# Designing a nanobody against Campylobacter HspR

An arginine projects from a helix of HspR, the heat shock protein transcriptional repressor of Campylobacter, offering a binder both a positive charge and a long side chain to lean against. Nearby lie a basic loop and several nonpolar residues. Every structure and effect described here is a prediction, and none rests on measured binding.

Target sequence: MSQKVEYLISAVAKMFDIHPQTLRQYEKEGLVEPSRSDGKMRLYSAEDIERVREVLRLTRQMGVNLAGAKLILELQSKISYYESLLKEKPSKNALVKSAKYEIVFLDSKNKP

Starting nanobody: EVQLVESGGGLVQAGGSLRLSCVASGISISDNDLAWYRQPPGNERDWVATIDDEQPFYADSVKGRFTVSRDNAKNTLYLQMNSLEPEDTATYYCWDILFDIWGQGTLVTVSS

Co-folded model of the target and the binder:
């Protein structure tokens, strides 16, 4: 198993300056799904933290409600999945996957 | 000031029972994830029990002997310890997992 850095819910809440119950709400809404330790503590991976960051961007910066954020994340996941299928082809397909599926109303221009 | 204060520890004969209390002040523990840990003399802290979303979880070493519960009206977490064994000797700590707040501990000594 590869070495991973994982964070407790309290650390993630401090990282984003949010109440930890907000993170519990995101889990209940299916927006993030942290793993559990043997003591049943939530463990957030780097991927989970990036997901929390995106939910906060959608809700706080763009004013999207949680239902909308869930849909956007689901669509982004589908786009990522299809982009991964294209990667099994020659490198020219990597140009095809750039930006076409990014939702234009998103606040960030930092997409690779 | 936010505090968790444990009480109810003491000296007990093997096979006896104790009930530990953890009283919170400065925060509400309603709906928080809460845990009991213990630190045997000269050893690291070990997980004992967790209450998450009103569901209890126990370390294998205490299953069937210990019961965790919460009284939201009194803002208090409990640990009922039955059939105590000398290896249960430790300082017992409560932990509010969501806010990363620890109590100062209460010593339990189980004599053979």
């Amino acid at each position: 198993m590869s070495q991973k850095v994982e964070y407790l819910i309290s650390a993630v809440a401090k990282m984003f300056d949010i109440h930890p119950q907000t993170l519990r709400q995101y889990e209940k809404e299916g927006l993030v799904e942290p793993s559990r330790s043997d003591g049943k503590m939530r463990l957030y991976s780097a991927e989970d933290i990036e997901r929390v960051r995106e939910v906060l961007r959608l809700t706080r910066q763009m004013g999207v409600n949680l239902a909308g954020a869930k849909l956007i994340l689901e669509l982004q996941s589908k786009i990522s999945y299809y982009e991964s299928l294209l990667k099994e082809k020659p490198s020219k397909n990597a140009l095809v996957k750039s930006a076409k599926y990014e939702i234009v109303f998103l606040d960030s221009k930092n997409k690779p | 000031e936010v505090q968790l204060v444990e009480s109810g520890g003491g000296l007990v004969q093997a096979g006896g029972s104790l009930r530990l209390s953890c009283v919170a002040s400065g925060i509400s523990i309603s709906d928080n994830d809460l845990a009991w840990y213990r630190q045997p003399p000269g050893n690291e802290r070990d997980w004992v029990a967790t209450i998450d979303d009103e569901q209890p979880f126990y370390a294998d070493s205490v299953k069937g002997r210990f019961t965790v519960s919460r009284d939201n009206a009194k803002n208090t977490l409990y640990l009922q310890m039955n059939s105590l064994e000398p290896e249960d000797t430790a300082t017992y700590y409560c932990w509010d997992i969501l806010f990363d707040i620890w109590g100062q501990g209460t010593l339990v000594t189980v004599s053979s």

Residues are numbered sequentially along each chain, not by an antibody scheme. The arginine is the target's R24, and its basic loop includes R36, K40 and R42. The binder meets them mainly with its three variable loops, CDR1, CDR2 and CDR3. Each trial mutates the incumbent, the best binder so far, and is judged against it.

Trial 1. W95→Y and D100→V alter CDR3, where W95 rests on the target's L8 and M41 and D100 grazes its S10. The pair is predicted to be very harmful. No reliable binding arrangement emerges. Tyrosine may cover the nonpolar patch less well than tryptophan, although the valine could also be responsible.

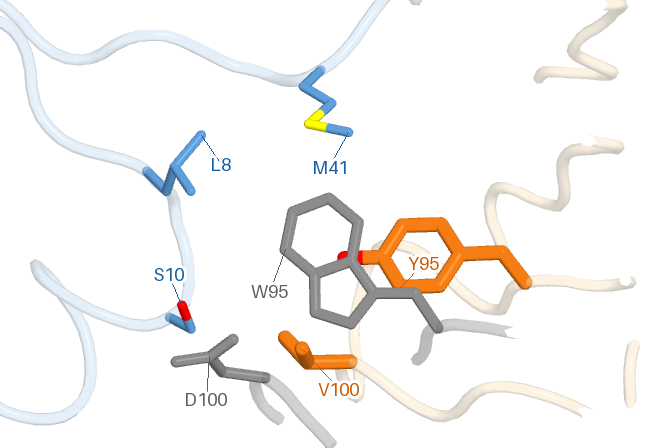
W95→Y and D100→V are shown with old side chains in gray, new ones in orange, and target L8, S10 and M41 in blue. The close-ups each come from a single predicted structure, whose polar contacts are dashed; some don't hold up in repeat predictions, and the text doesn't count them.

Trial 2. N32→Y, T50→V and D52→S replace polar contacts: N32 hydrogen-bonds to target Q21, T50 bonds to the backbone of target G39, and D52 forms salt bridges with target R24, R36 and R42. The set is predicted to be severely harmful, leaving the binder's placement uncertain. Losing both a hydroxyl and a charge that complements the arginines is a plausible cause.

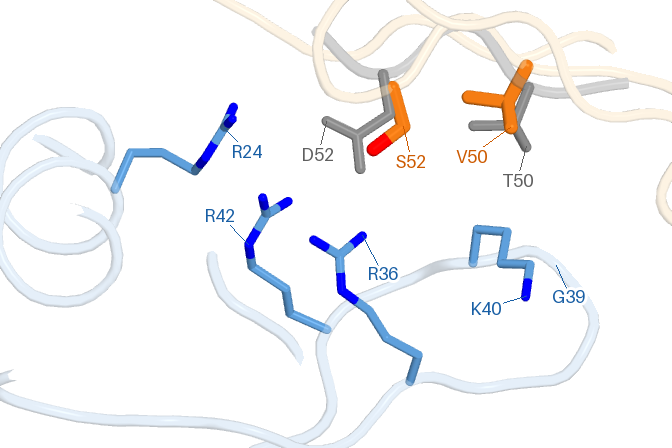
D52→S and T50→V are overlaid on the earlier pose, near target R24, R36, G39 and R42.

Trial 3. L98→I, F99→Y and D100→K change a stretch of CDR3. L98 lies against target I9, P20 and R24, F99 against target H19 and P20, and D100 just reaches target S10. The predicted effect is very harmful, with no dependable complex. Lysine may be unwelcome near a basic surface, but the two conservative mutations cannot be cleared.

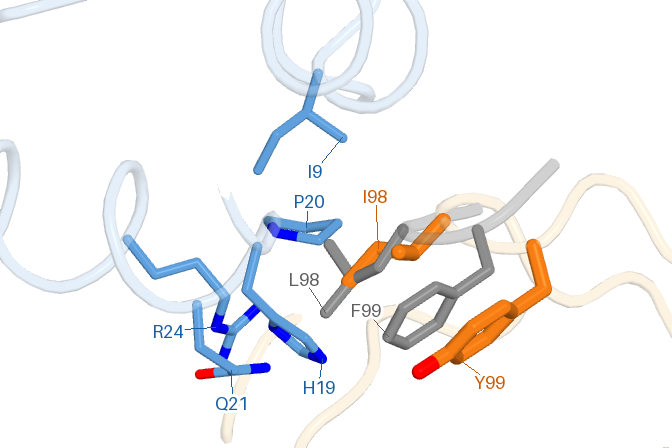
L98→I and F99→Y appear with target I9, H19, P20 and R24.

Trial 4. D31→N changes a CDR1 residue with a backbone hydrogen bond to target Q21, and L98→D replaces the leucine against target I9, P20 and R24. The pair is predicted to be helpful and enters the incumbent. D98 still touches P20 and forms a salt bridge with R24, while N31 makes backbone hydrogen bonds to Q21 and R24. Charge pairing is a likely benefit, though neither mutation is tested alone.

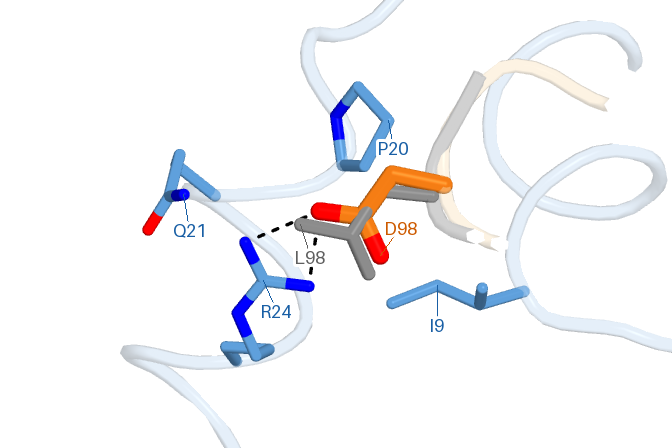
L98→D is shown among target I9, P20, Q21 and R24.

Trial 5. E54→R reverses the charge of a CDR2 residue that has no lasting contact with the target. It is predicted to be helpful and is carried forward. R54 sits near the like charges of target R36 and R42, and binder D52 loses its salt bridge to R42. These contacts do not explain the gain.

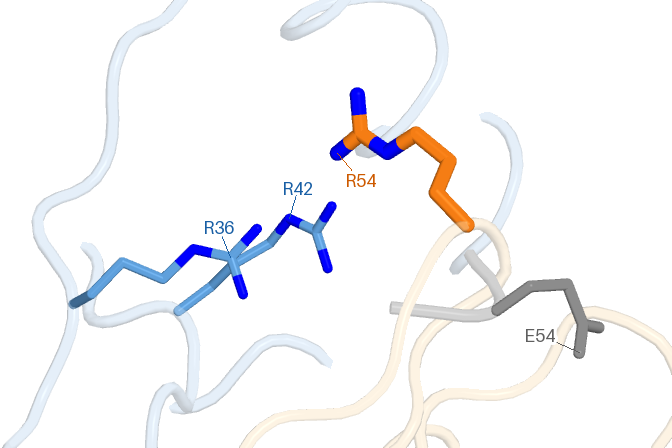
E54→R appears beside target R36 and R42.

Trial 6. D98→N and F99→R replace CDR3 residues that both touch target P20, with D98 also pairing with target R24. Together they are predicted to be strongly harmful, and the binder cannot be placed reliably. Removing an acid and adding a base probably works against the nearby arginine.

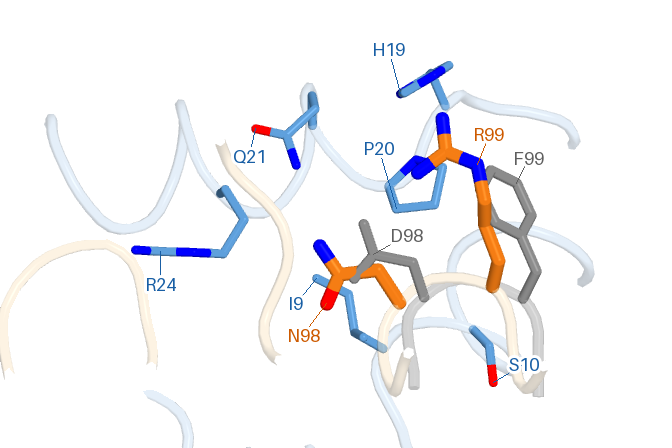
D98→N and F99→R are drawn with target H19, P20 and R24.

Trial 7. D33→Q neutralizes the CDR1 partner of target R24 and R42, while W95→V shrinks the side chain covering target L8 and M41. The result is predicted to be very harmful. Q33 hydrogen-bonds to the backbone of target K40, and V95 makes no stable contact. Either the lost salt bridges or the lost packing could account for this.

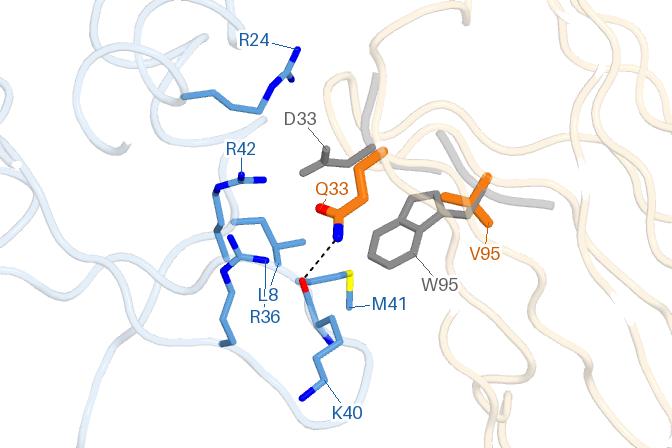
D33→Q and W95→V appear with target L8, R24, K40, M41 and R42.

Trial 8. N32→E, D33→F and F57→L span CDR1 and CDR2. N32 now brushes target R24, D33 pairs with target R24 and R42, and F57 leans on target K40. The combination is predicted to be severely harmful and yields no trustworthy pose. A new acid at position 32 apparently cannot offset the other changes.

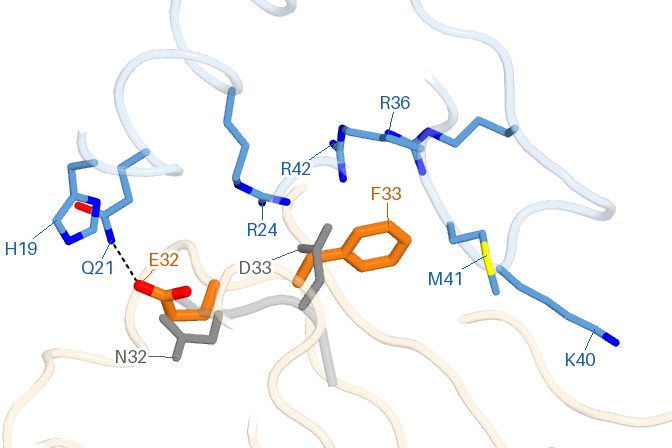
D33→F and N32→E are shown near target Q21, R24 and R42.

Trial 9. D33→Y and F99→W enlarge the acid facing target R24 and R42 and the ring on target P20. The prediction is very harmful. Yet Y33 hydrogen-bonds to the backbone of target K40 and M41 and packs against M41 and R42, W99 covers target H19 and P20, and binder D52 again pairs with R42. Added contacts seemingly need not repay the loss of a well-placed charge.

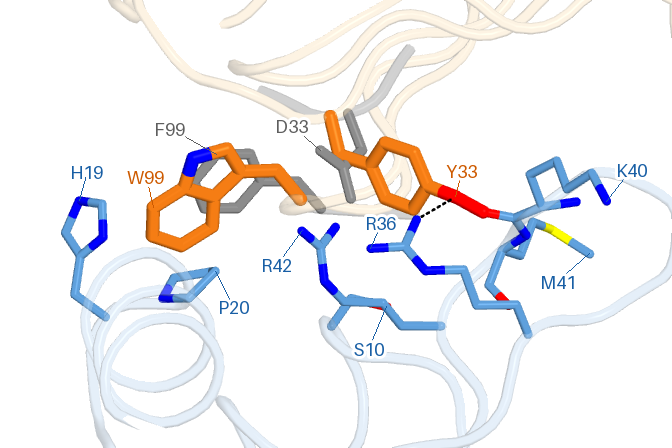
D33→Y and F99→W appear with target H19, P20, K40, M41 and R42.

Trial 10. F99→L and D100→Q replace the ring on target P20 and the acid skimming target S10. They are predicted to be harmful. L99 has no persistent contact, Q100 meets target L8 as binder W95 loses it, and binder T50 gains packing against target K40. Leucine may fit the proline less well, or glutamine may disturb the tryptophan.

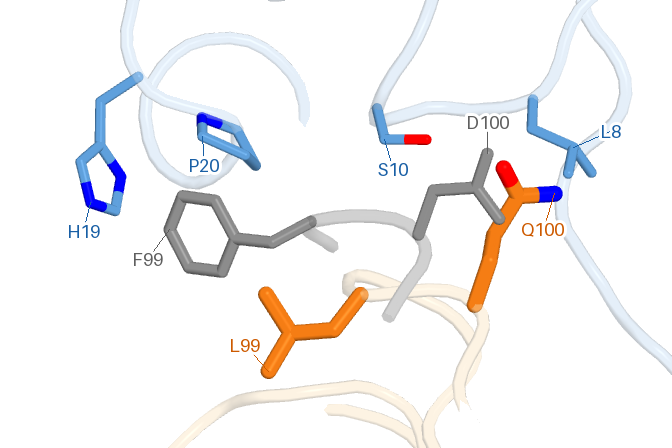
F99→L and D100→Q are drawn with target L8, S10 and P20.

Trial 11. S30→T and N32→Q change CDR1 residues that lightly touch target Q21 and R24, respectively, and F99→M replaces the ring on target P20. The set is predicted to be strongly harmful. T30 still grazes Q21, Q32 hydrogen-bonds to it, M99 retains P20, and binder D53 gains a salt bridge to R24. The contacts offer no clear explanation.

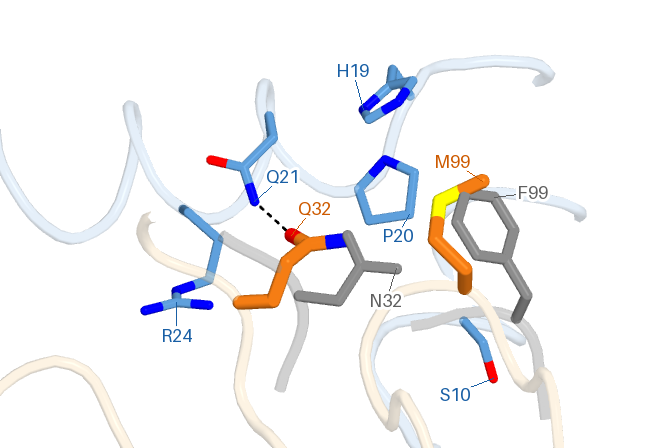
F99→M and N32→Q appear near target P20, Q21 and R24.

Trial 12. N31→D restores the starting residue, alongside P56→T and F57→N in CDR2. N31 has a backbone hydrogen bond to target R24, P56 has no regular partner, and F57 rests on target K40. Predicted to be helpful, all three join the incumbent. D31 keeps the bond, T56 remains free, and N57 hydrogen-bonds to the K40 backbone. Binder T50, R54 and Q55 gain packing against target M41, E27 and R36, respectively. CDR2 may be settling more closely, but no single mutation can take the credit.

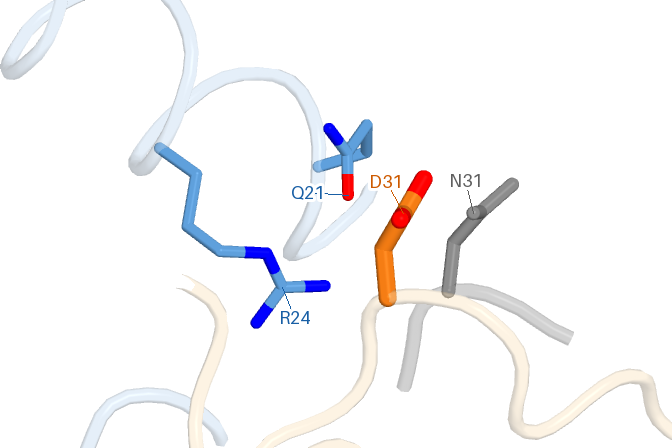
N31→D is shown beside target Q21 and R24.

Trial 13. D33→R, D52→A and F99→I replace the partner of target R24 and R42, the partner of target R36, and the ring on target P20. They are predicted to be very harmful, and no convincing complex forms. Removing both acids and facing the arginines with another arginine probably turns attraction into repulsion.

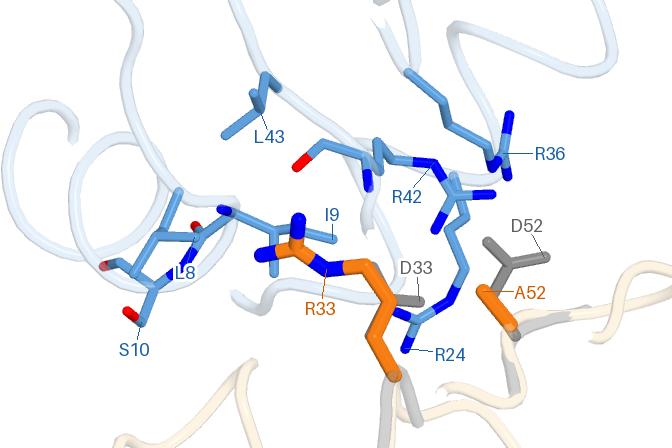
D33→R and D52→A are overlaid on the earlier pose, near target R24, R36 and R42.

Trial 14. R54→H, Q55→Y and I97→S come together. R54 now forms a salt bridge with target E27, and Q55 lies against target R36. In CDR3, I97 contacts target L8 and M41 and has a backbone hydrogen bond to target S10. The predicted effect is severely harmful. H54 disengages, Y55 stays on R36, and S97 keeps only the backbone bond. Lost charge pairing and lost nonpolar packing may both contribute.

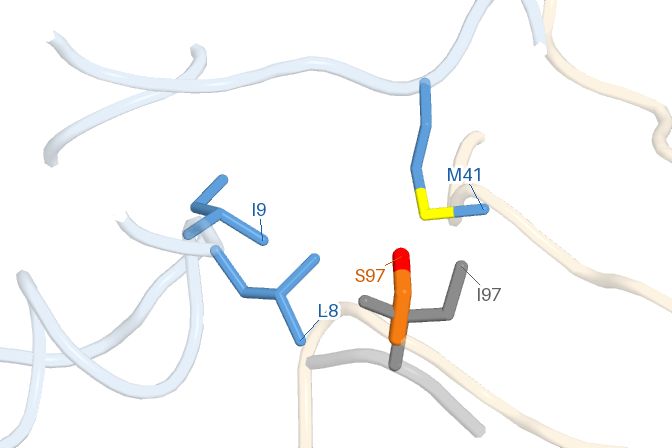
I97→S appears with target L8, I9 and M41.

Trial 15. D33→M and F99→N put a nonpolar chain where an acid meets target R24 and R42, and an amide where a ring meets target P20. This is predicted to be very harmful, with the binding geometry unresolved. Each replacement seems chemically mismatched to the old residue's partners.

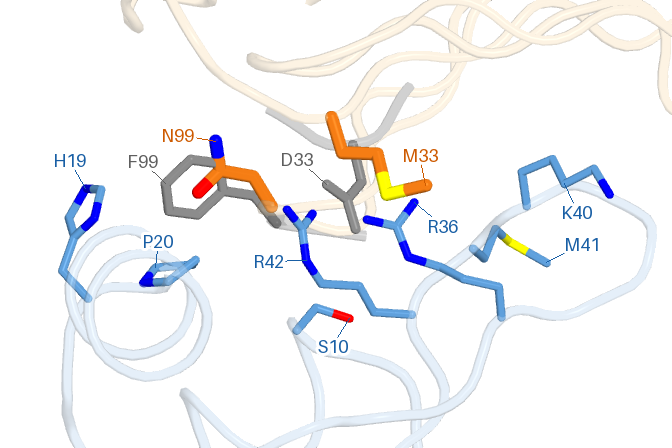
D33→M and F99→N are drawn with target P20, M41 and R42.

Trial 16. N57→H changes the residue bonded to the backbone of target K40, and I97→M changes the one against target L8 and M41. The pair is predicted to be strongly harmful. H57 only skims target R36 and G39, while M97 keeps M41 and the backbone bond to target S10 but loses L8. Binder T50 and Q55 also lose packing, suggesting a looser fit along the basic loop.

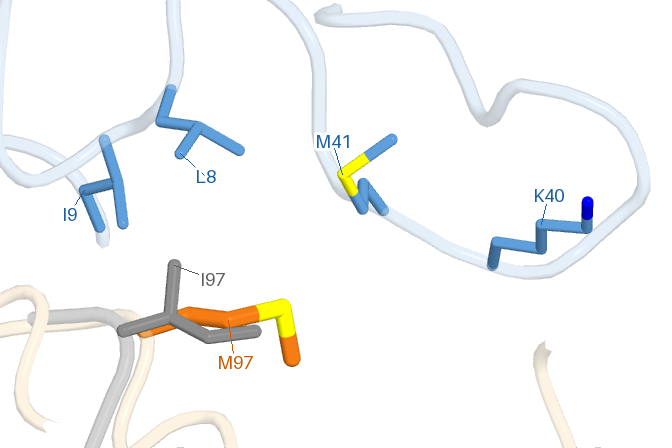
I97→M is shown with target L8, I9, K40 and M41.

Trial 17. D52→E, R54→N and D98→Y alter residues that form salt bridges with target R36, E27 and R24, respectively. The combination is predicted to be very harmful. E52 pairs with target R36 and R42, N54 loses steady contact, and Y98 spreads over target I9, P20, Q21 and R24, hydrogen-bonding to the arginine. Binder D53 gains salt bridges to target R24 and K28, while binder D31 loses its bond to R24. The new contacts may be poor substitutes for the charge pairs at positions 54 and 98.

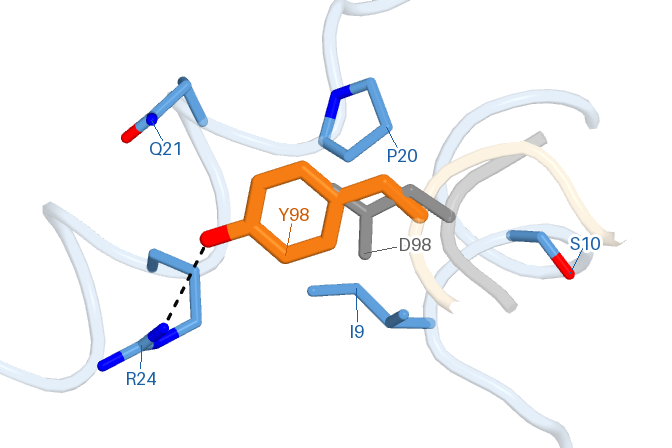
D98→Y appears among target I9, P20, Q21 and R24.

Trial 18. I97→N, D98→R and D100→N remodel CDR3, where I97 covers target L8 and M41, D98 meets target P20 and R24, and D100 brushes target S10. They are predicted to be severely harmful, and no pose is reliable. Plausible causes are an amide on the nonpolar patch and a positive charge facing R24.

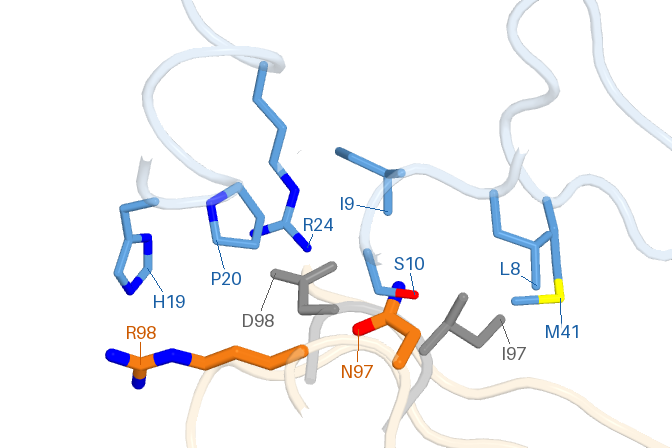
D98→R and I97→N are drawn with target L8, P20, R24 and M41.

Trial 19. R54→E restores the starting glutamate in place of the arginine that pairs with target E27 and lies near target R42. This single mutation is predicted to be very harmful. E54 finds no stable partner, and binder T50, D53 and Q55 lose their packing against target M41, R24 and R36, respectively. Repulsion from E27 may unsettle CDR2, although arginine is already favored in trial 5 without that salt bridge, so the pairing is at most part of the reason.

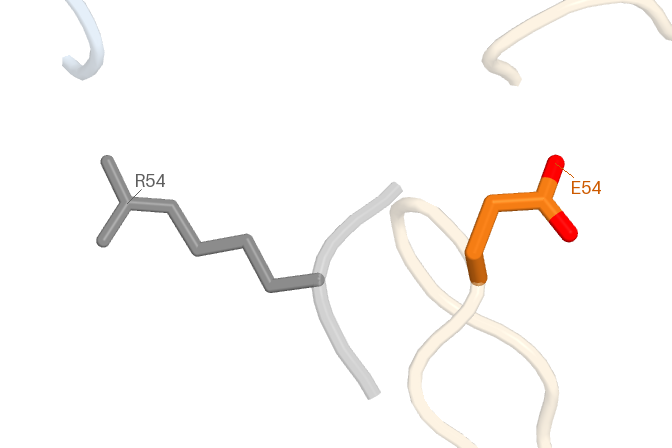
R54→E is shown with the old binder overlaid on the new pose and no target residue near enough to draw.

The best design is the incumbent from trial 12, which is predicted to be far better than the start and has a confidently modelled interface. It carries E54→R, P56→T, F57→N and L98→D, with position 31 back at aspartate.

Final nanobody: EVQLVESGGGLVQAGGSLRLSCVASGISISDNDLAWYRQPPGNERDWVATIDDRQTNYADSVKGRFTVSRDNAKNTLYLQMNSLEPEDTATYYCWDIDFDIWGQGTLVTVSS

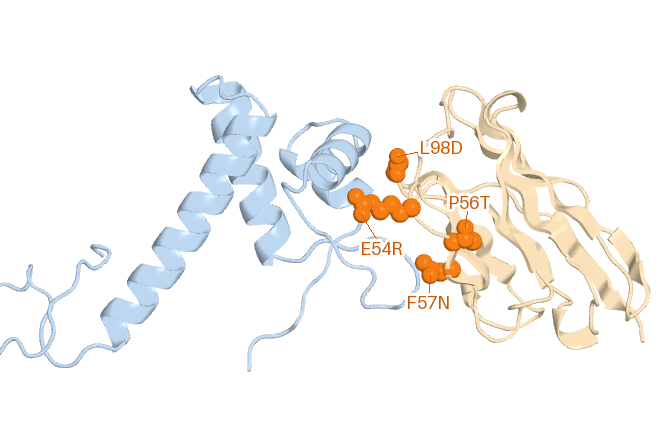
The final complex shows the target in pale blue and the binder in pale orange, with side chains that differ from the start as orange spheres.

The predictions favor a binder that meets the target's arginines with short acids: D33 against R24 and R42, D52 against R36, D53 against R42, and D98 against R24. Acid is not favored everywhere, however. At binder position 54, near target E27, arginine is preferred to glutamate, the only preference isolated by single mutations. Small polar side chains, the binder's T50 and N57, suit the backbone of target K40.

In CDR3, the predictions favor bulky nonpolar W95 and I97 over the target's L8 and M41, and F99 against its P20. They disfavor removing the acids at binder positions 33, 52 and 98, shrinking W95, or replacing I97 or F99 even with similar residues, though these warnings all come from combined mutations. Overall, matching charge and shape at each position appears to matter more than adding contacts.